# A nanobody against a Bacteroides phage integrase family protein

The binder covers a surface where helices meet loops on its target, a phage integrase family protein from Bacteroides. A tryptophan and several isoleucines offer nonpolar contact there, alongside a lysine, an aspartate and loops rich in asparagine.

Target sequence: MVPPCDYPFKEICTKPCKTVKRALDREQMVKLACLSLHSDAELKRSLDLFLFGFYAQGMAFVDIAYLKWKNISGNRIIYRRHKSKQLIQIVITPQIKSIIDEHGNNTNNAEEYVFSVIKNNANEYTQYRTALGRTNRHLKIISAKLKIDPPLTTYTARHTWATLAREYGAPVSAISAGLGHTKEEMTLVYLKELDLAPLHRINKMVNNLLERK

Starting nanobody: QVQLQESGGGTVQPGGSLKLSCSAAPESSGIISAMGWFRQAPGQEREFVAGIRWIPGSTYYADSVKGRFTISRDNAMNAVYLQMNSVKAEDTAVYYCAAQLRYSDVTKEEGYDYWGQGTQVTVSS

A model of the two together, with the target as the first chain:
Amino acid sequence: MVPPCDYPFKEICTKPCKTVKRALDREQMVKLACLSLHSDAELKRSLDLFLFGFYAQGMAFVDIAYLKWKNISGNRIIYRRHKSKQLIQIVITPQIKSIIDEHGNNTNNAEEYVFSVIKNNANEYTQYRTALGRTNRHLKIISAKLKIDPPLTTYTARHTWATLAREYGAPVSAISAGLGHTKEEMTLVYLKELDLAPLHRINKMVNNLLERK
Amino acid sequence: QVQLQESGGGTVQPGGSLKLSCSAAPESSGIISAMGWFRQAPGQEREFVAGIRWIPGSTYYADSVKGRFTISRDNAMNAVYLQMNSVKAEDTAVYYCAAQLRYSDVTKEEGYDYWGQGTQVTVSS
């Protein structure tokens, strides 16, 4: 530990400023996944699309909205992110399949959108933006029900996926690939808190290499 | 490469039941998007019978078999079954299993990439 060569200014931001959490913890996500909304189909659909984004490696809402049946091949979703154009592959889990089965447009046309967020070719961007706004309003209602502050947005799913993946041992490079980031630095911004424990363990191991007998 | 193995064909009386099976090798798991059954009676064009997608799990039936035949799949996603109930003489045909790799129209032959060798179903008294 650095010696206490004592600076008289220890109060200057030595405590973390109150920060708005952008990621949920595991317990909060379990509450969301188990929330019963049987009496409100629109609220349930918005929650399910939020959960789809979480289960689908943090898929952004724009990519959910534009997902087409041709992007589903075998047991995989294969799509190119709208923002970065990076190709993403996701192995479909039972949780992902369940949401597709419930909310997917049942069609033989590979060019149709899976979730019918965009329903026709006219003004697709406007349809997406309207759906984004509606979904975020629904997530605000859900946030109030579960006492989550600040209110959830569709982007919370992406941050939470990244944070939980790191907490359960995924390397930053794998998280970056899953999110479709071109630089790992962007992934570090997404993480809820920098966890130094893995780095500390590595540094101890490296330091100890020179202690061989 | 997907290799398909049909089984379960044979002779059945009108009004009876028969179950066809089709399996793909385990190494094909995860690349098949849909599987279907087609049939060809002597002197006839091959026709769609039933199909099933893995994702979203939807099933499709020709009008001639709707309500009588049921397509299903195993949990490992490498086999499909065709339960044939209330069979009729016109169901007599060679039944072919087929697999689709890319999402395409399940009812159309040209969407299927791999085909089994076929199994004979004969409906006779």

All structures, and the effect of every sequence change, are computed rather than measured. Residues are numbered sequentially along each chain, not by an antibody scheme. Each variant is made from the parent, the best design so far, and compared with it.

## CDR2 and CDR3 on the nonpolar patch

How do the binder edits p.Ile55Trp and p.Tyr103Ile affect complex formation?

Result: Complex formation is predicted to be strongly disfavoured, and the parent stays. In the parent, Ile55 of CDR2 rests against target Ile72, Ile92, Lys97 and Ile100. Tyr103 of CDR3 lies on target Trp69 and Ala110 and hydrogen-bonds to the backbone of target Thr107. The variant cannot be placed reliably on the target. Tryptophan may be too bulky, and isoleucine lacks tyrosine's ring and hydroxyl, but the effects cannot be separated.

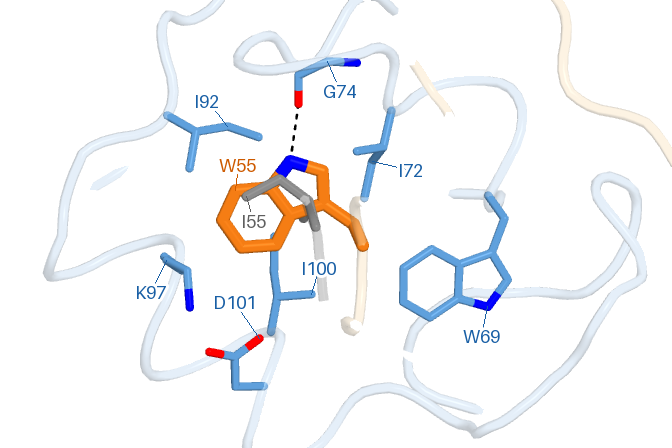
The p.Ile55Trp edit, with the old side chain gray, the new one orange and target residues, including Ile72, Ile92, Lys97 and Ile100, blue. Here and below, any dashes link polar atoms that lie close in one sampled model; some don't hold up in repeat predictions, and the text doesn't count them.

Does combining p.Ile32His, p.Ile55Trp and p.Tyr103Lys raise binding?

Result: It doesn't; it lowers predicted binding sharply, and the edits are dropped. Binder Ile32 only grazes target Gly74, whereas binder Ile55 and Tyr103 cover the nonpolar patch. No dependable bound structure emerges. Crowding at position 55, or a charged lysine replacing the aromatic ring, could be responsible.

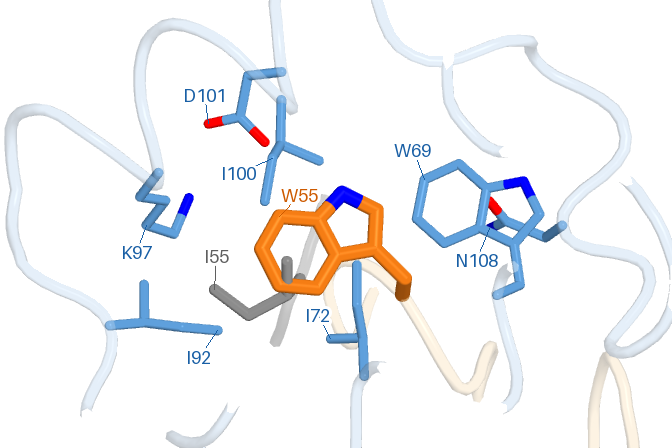
The p.Ile55Trp edit among target Trp69, Ile72, Ile92, Lys97 and Ile100.

Could p.Tyr103Leu with p.Asp105Gln boost affinity for the target?

Result: No, predicted binding falls steeply, so the parent stands. Binder Asp105 sits against target Asn108 and hydrogen-bonds to it in the parent; the variant's contacts are too uncertain to read. Leucine is nonpolar but cannot supply tyrosine's hydrogen bond, and glutamine is longer than aspartate and uncharged. Either mismatch may unsettle CDR3.

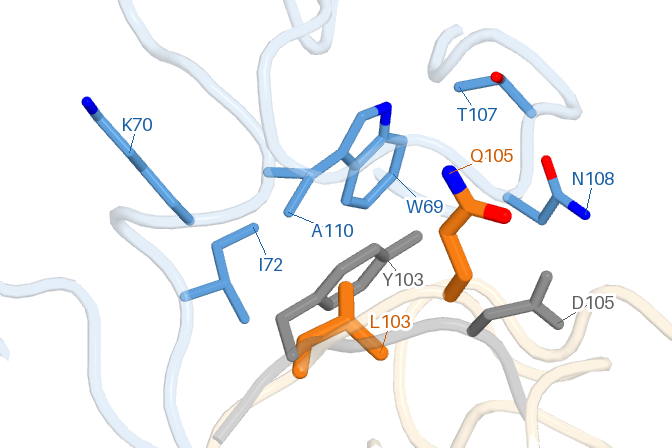
The p.Tyr103Leu and p.Asp105Gln edits near target Trp69, Thr107, Asn108 and Ala110.

## The CDR1 edge and the length of CDR2

Does binding get worse or better with p.Gly30His and p.Arg53Trp?

Result: Worse, by prediction, and neither edit is kept. Binder His30 preserves glycine's backbone hydrogen bond with target Asn75. Binder Trp53 trades arginine's hydrogen bond to target Asn108 for packing against target Trp69 and the stretch from Thr107 to Ala110.

Nearby, binder Tyr60 gains a bond to the backbone of target Asn108. Binder Tyr103 picks up target Ile72 but loses its hold on target Thr107 and Ala110. The new ring may be competing with Tyr103 for the same surface.

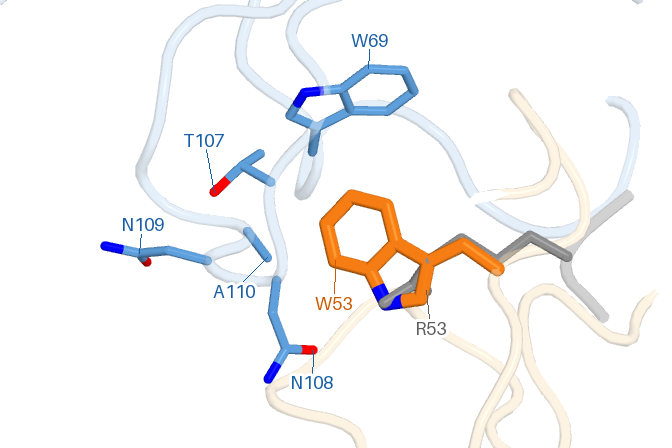
The p.Arg53Trp edit beside target Trp69 and Thr107 through Ala110.

True or false: would p.Gly30His with p.Trp54Phe cost the binder some binding?

Result: False; predicted binding is about the same, and the parent remains. Binder His30 again keeps the backbone bond with target Asn75, and Phe54, like the tryptophan it replaces, only brushes target Lys97. Binder Leu101 loses its backbone bond to target Ser73 at no evident net cost. That histidine is tolerated here suggests p.Arg53Trp is the previous variant's problem.

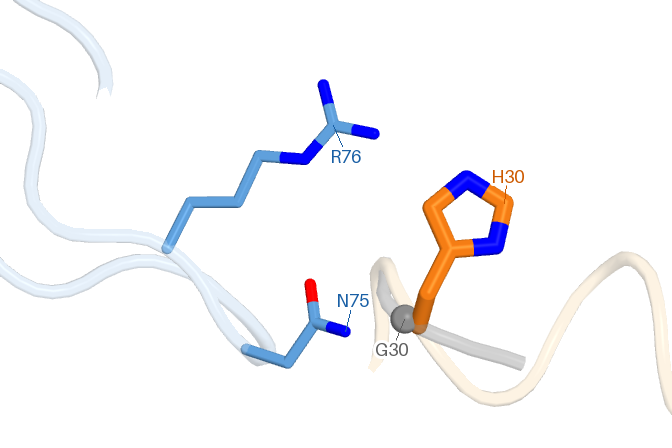
The p.Gly30His edit next to target Asn75 and Arg76.

What do p.Arg53Ala and p.Ile55Arg do to complex formation?

Result: It is predicted to be heavily disfavoured, and both edits are discarded. The variant has no trustworthy docking position. Alanine cannot reproduce the hydrogen bond from binder Arg53 to target Asn108. Arginine at binder position 55 would bring positive charge to the target's isoleucines and Lys97, probably a poor match for both.

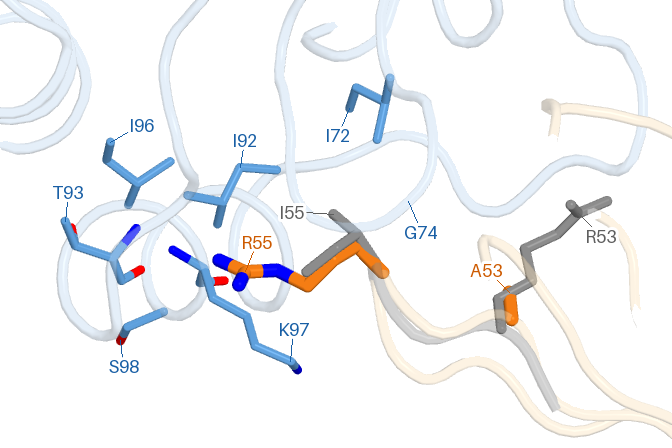
The p.Ile55Arg and p.Arg53Ala variant laid onto the parent's pose, with target Ile72, Ile92, Ile96 and Lys97.

Do p.Pro56Thr and p.Tyr60Met raise binding?

Result: They don't; they lower predicted binding, and the parent is retained. Binder Pro56 touches target Trp69 and Asp101, while threonine keeps only Trp69. Binder Met60 still lies against target Asn108 but lacks tyrosine's hydrogen bond to target Asn106. A new backbone bond from binder Ile55 to target Lys97 apparently fails to compensate.

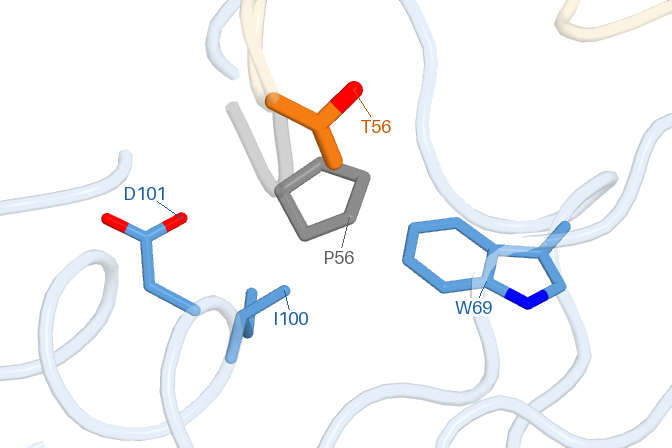
The p.Pro56Thr edit with target Trp69, Ile100 and Asp101.

Could p.Gly30Tyr and p.Arg53Gln strengthen the binder's hold?

Result: No, they are expected to reduce binding and are set aside. Binder Tyr30 keeps the backbone bond with target Asn75 and adds packing against it. Binder Gln53, shorter than arginine, scarcely reaches target Asn108. The missing hydrogen bond there is a plausible cause, since the Trp53 variant also lacks it.

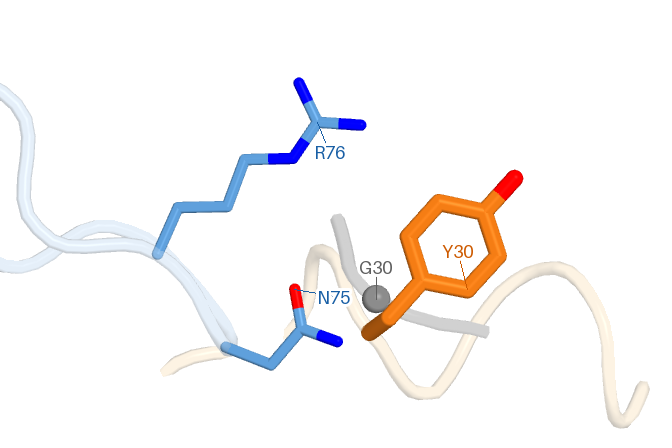
The p.Gly30Tyr edit beside target Asn75 and Arg76.

Is binding worse or better with p.Gly30Tyr, p.Trp54Val and p.Pro56Leu?

Result: Much worse, according to the prediction, so the parent is unchanged. In the parent, Gly30 bonds to target Asn75, Trp54 skims target Lys97, and Pro56 meets target Trp69 and Asp101. The variant's arrangement is unresolved. Proline restricts the backbone, so replacing it may alter the shape of CDR2, though the other edits could contribute.

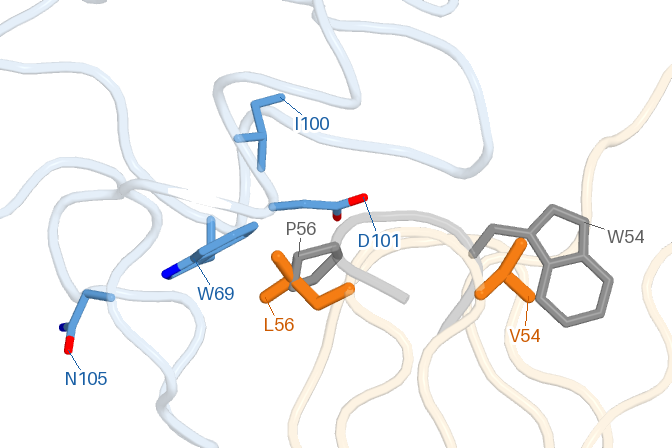
The p.Pro56Leu and p.Trp54Val edits with target Trp69, Ile100, Asp101 and Asn105.

## Around target Trp69 and Asn108

True or false: would p.Gly30Ala, p.Pro56Asp and p.Tyr103Ala weaken binding?

Result: True, a large loss is predicted, and none is carried forward. No convincing complex is modelled. Binder Gly30 bonds through its backbone, which alanine could also do, but binder Pro56 and Tyr103 both lean on target Trp69. Removing the tyrosine ring probably leaves a gap, and the new aspartate may repel target Asp101.

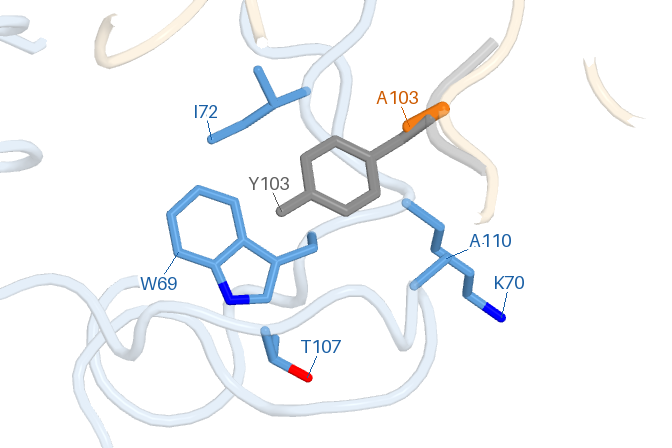
The p.Tyr103Ala edit, with the variant laid onto the parent's pose, near target Trp69, Thr107 and Ala110.

How does complex formation respond to p.Ser33Asn, p.Tyr103Ser and p.Ser104Asn?

Result: It is predicted to be far less favourable, and the parent stays. Binder Ser33 hydrogen-bonds to the backbone of target Gly74, while binder Ser104 hardly meets target Asn108. Their replacements cannot be located with confidence. Serine at position 103 retains a hydroxyl but presumably lacks the reach and surface to stand in for tyrosine.

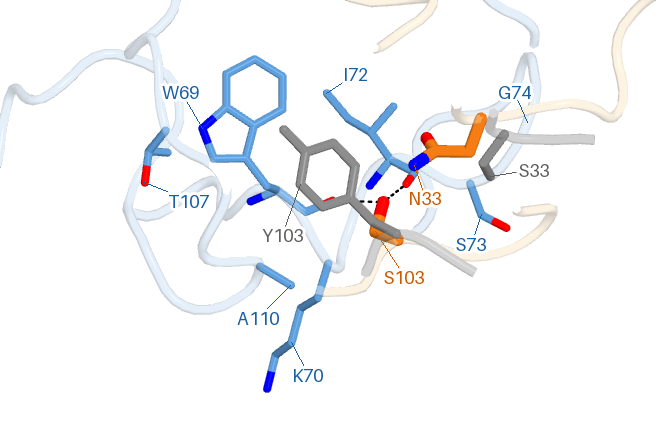
The p.Tyr103Ser and p.Ser33Asn edits with target Trp69, Gly74, Thr107 and Ala110.

Does the set p.Pro56Asn, p.Asp105Ser and p.Thr107Ser raise binding?

Result: It doesn't; computed binding drops greatly, and the set is rejected. The binder's own Thr107 has only glancing contact with target Asn108. Disturbing binder Pro56 on target Trp69, or binder Asp105 on target Asn108, therefore seems the likelier cause, but there is no reliable bound model to check.

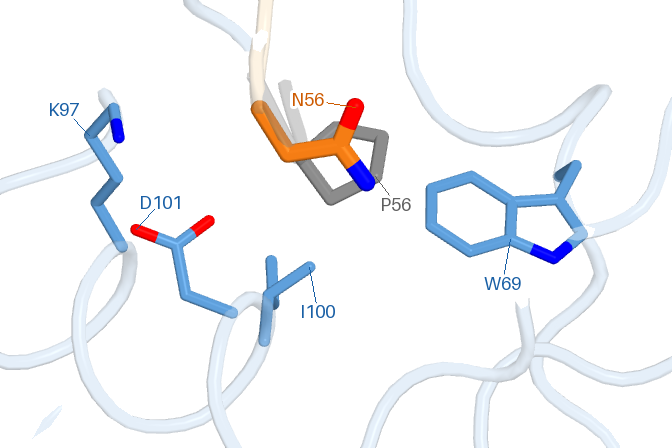
The p.Pro56Asn edit among target Trp69, Lys97, Ile100 and Asp101.

## The target's Lys97 helix and Ser73 loop

Could p.Ile31Tyr, p.Gly57Thr and p.Arg102Asn boost affinity?

Result: Yes, predicted binding rises, and this variant becomes the parent. Binder Gly57 only grazes target Asp101, but Thr57 hydrogen-bonds to target Lys97 and, through its backbone, to Asp101. Binder Asn102 bonds to target Ser73, where arginine has no stable contact. Binder Trp54 also gains a backbone bond to target Lys97.

Binder Tyr31 stays peripheral, brushing target Arg76 as well as Gly74. Short polar side chains finding nearby partners probably explain the gain, although no edit is tested alone.

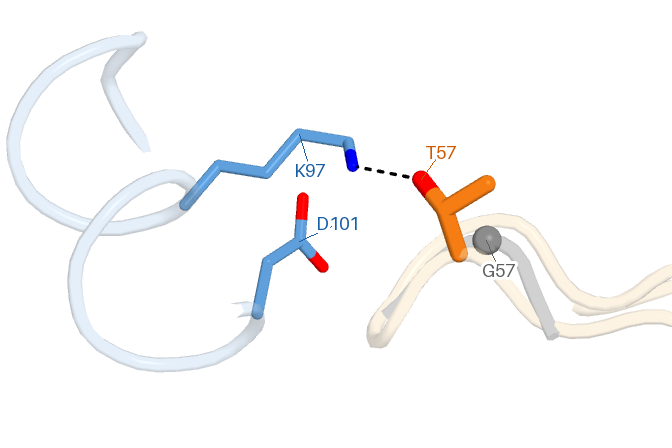
The p.Gly57Thr edit, with the old binder laid onto the new pose, beside target Lys97 and Asp101.

Does binding get worse or better with p.Met35Phe and p.Ser104Gly?

Result: Better, by prediction, and both edits join the parent. Binder position 35 has no lasting target contact with either residue, and position 104 remains marginal to target Asn108, so their own contacts do not explain the gain.

Elsewhere, binder Trp54 settles against target Asn75 and Ile92, and binder Pro56 against target Asn106. Binder Ile55 leaves target Ile72, and binder Leu101 loses its bond to target Ser73. The edits may act indirectly, by letting the loops reseat.

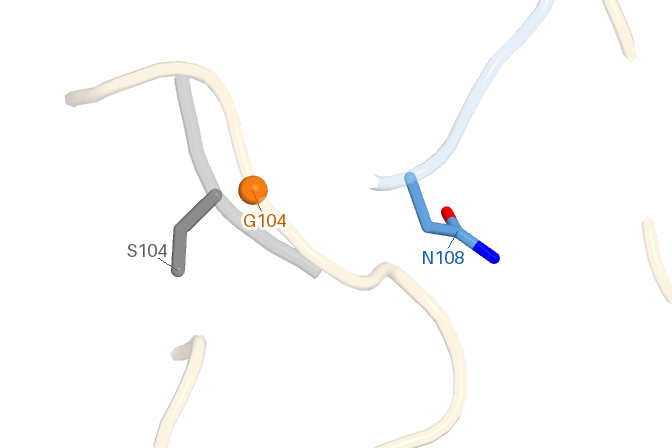
The p.Ser104Gly edit near target Asn108.

True or false: would p.Trp54Tyr with p.Gly104His cost some binding?

Result: True, predicted binding is weaker, and the parent is kept. Binder Tyr54 retains the packing and backbone bond with target Lys97 but loses tryptophan's contacts with target Asn75 and Ile92. Binder His104, like glycine, hardly touches target Asn108.

Binder Leu101 also loses a backbone bond with target Gly74. In exchange, binder Ile55 regains target Ile72, and binder Arg73 moves clear of the like-charged target Lys97. The smaller ring may span too little surface, or CDR3 may need glycine's flexibility.

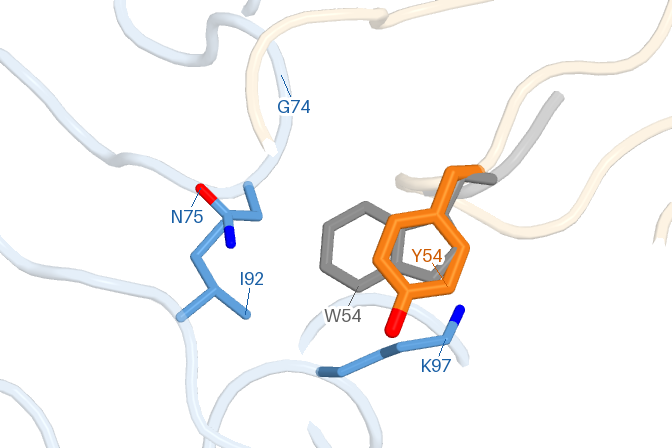
The p.Trp54Tyr edit with target Gly74, Asn75, Ile92 and Lys97.

What effect do p.Ser33Lys and p.Leu101Tyr have on complex formation?

Result: It is predicted to be strongly disfavoured, and neither edit is adopted. Binder Lys33 swaps serine's bond to the backbone of target Gly74 for packing on target Ile72 and a bond to its backbone. Binder Tyr101 loses leucine's backbone bond with target Gly74 and finds no steady substitute. Binder Asn102 releases target Ser73, while binder Arg73 again moves away from target Lys97. The larger side chains probably disrupt the close fit along this target loop.

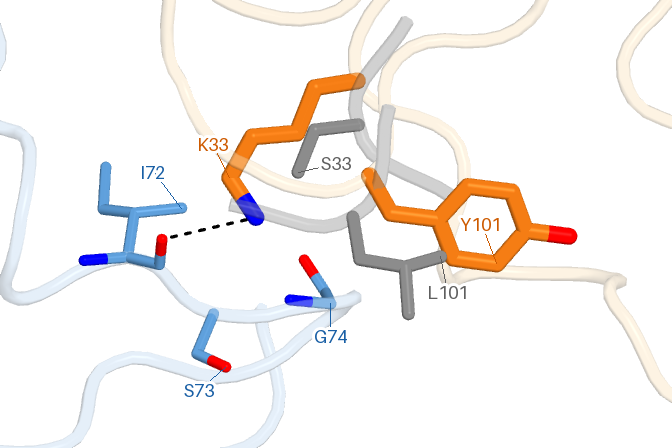
The p.Ser33Lys and p.Leu101Tyr edits along target Ile72, Ser73 and Gly74.

## The whole interface

The best design carries p.Ile31Tyr, p.Met35Phe, p.Gly57Thr, p.Arg102Asn and p.Ser104Gly. It is predicted to bind far better than the starting nanobody, and its interface is modelled with confidence.

Final sequence: QVQLQESGGGTVQPGGSLKLSCSAAPESSGYISAFGWFRQAPGQEREFVAGIRWIPTSTYYADSVKGRFTISRDNAMNAVYLQMNSVKAEDTAVYYCAAQLNYGDVTKEEGYDYWGQGTQVTVSS

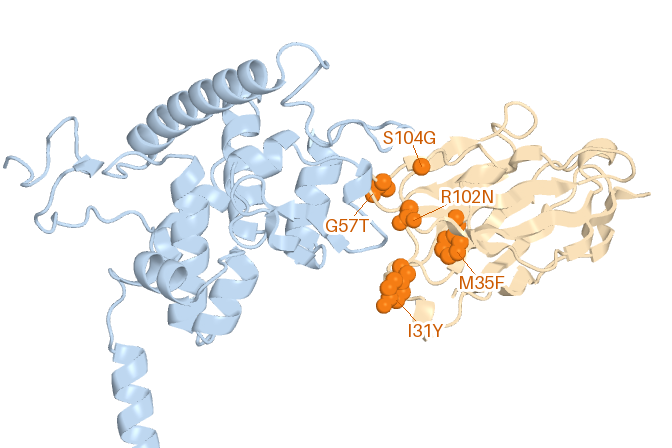
The final complex, with the target pale blue, the binder pale orange and side chains that differ from the start as orange spheres.

What does this target want from a binder? Every variant combines edits, so preferences at single positions are inferences. The predictions favour a nonpolar core: binder Trp54 spanning target Asn75, Ile92 and Lys97, a compact Ile55 against target Ile92 and Ile100, and binder Pro56 and Tyr103 on target Trp69. Every variant that replaces Ile55, Pro56 or Tyr103 fares worse.

Around that core, they favour hydrogen bonds from side chains of suitable length. Binder Thr57 engages target Lys97 and Asp101. Binder Ser33, Asn102 and the Leu101 backbone hold target Ser73 and Gly74. Binder Arg53 and Asp105 secure target Asn108, and binder Tyr60 reaches target Asn106. The binder's Phe35 and Gly104 are favoured as a pair despite little direct contact.

The predictions argue against bulk or charge at binder position 55, losing the tyrosine at 103, and enlarging positions 33 and 101 together. They also discourage giving up the hydrogen bond from binder Arg53, even for more packing.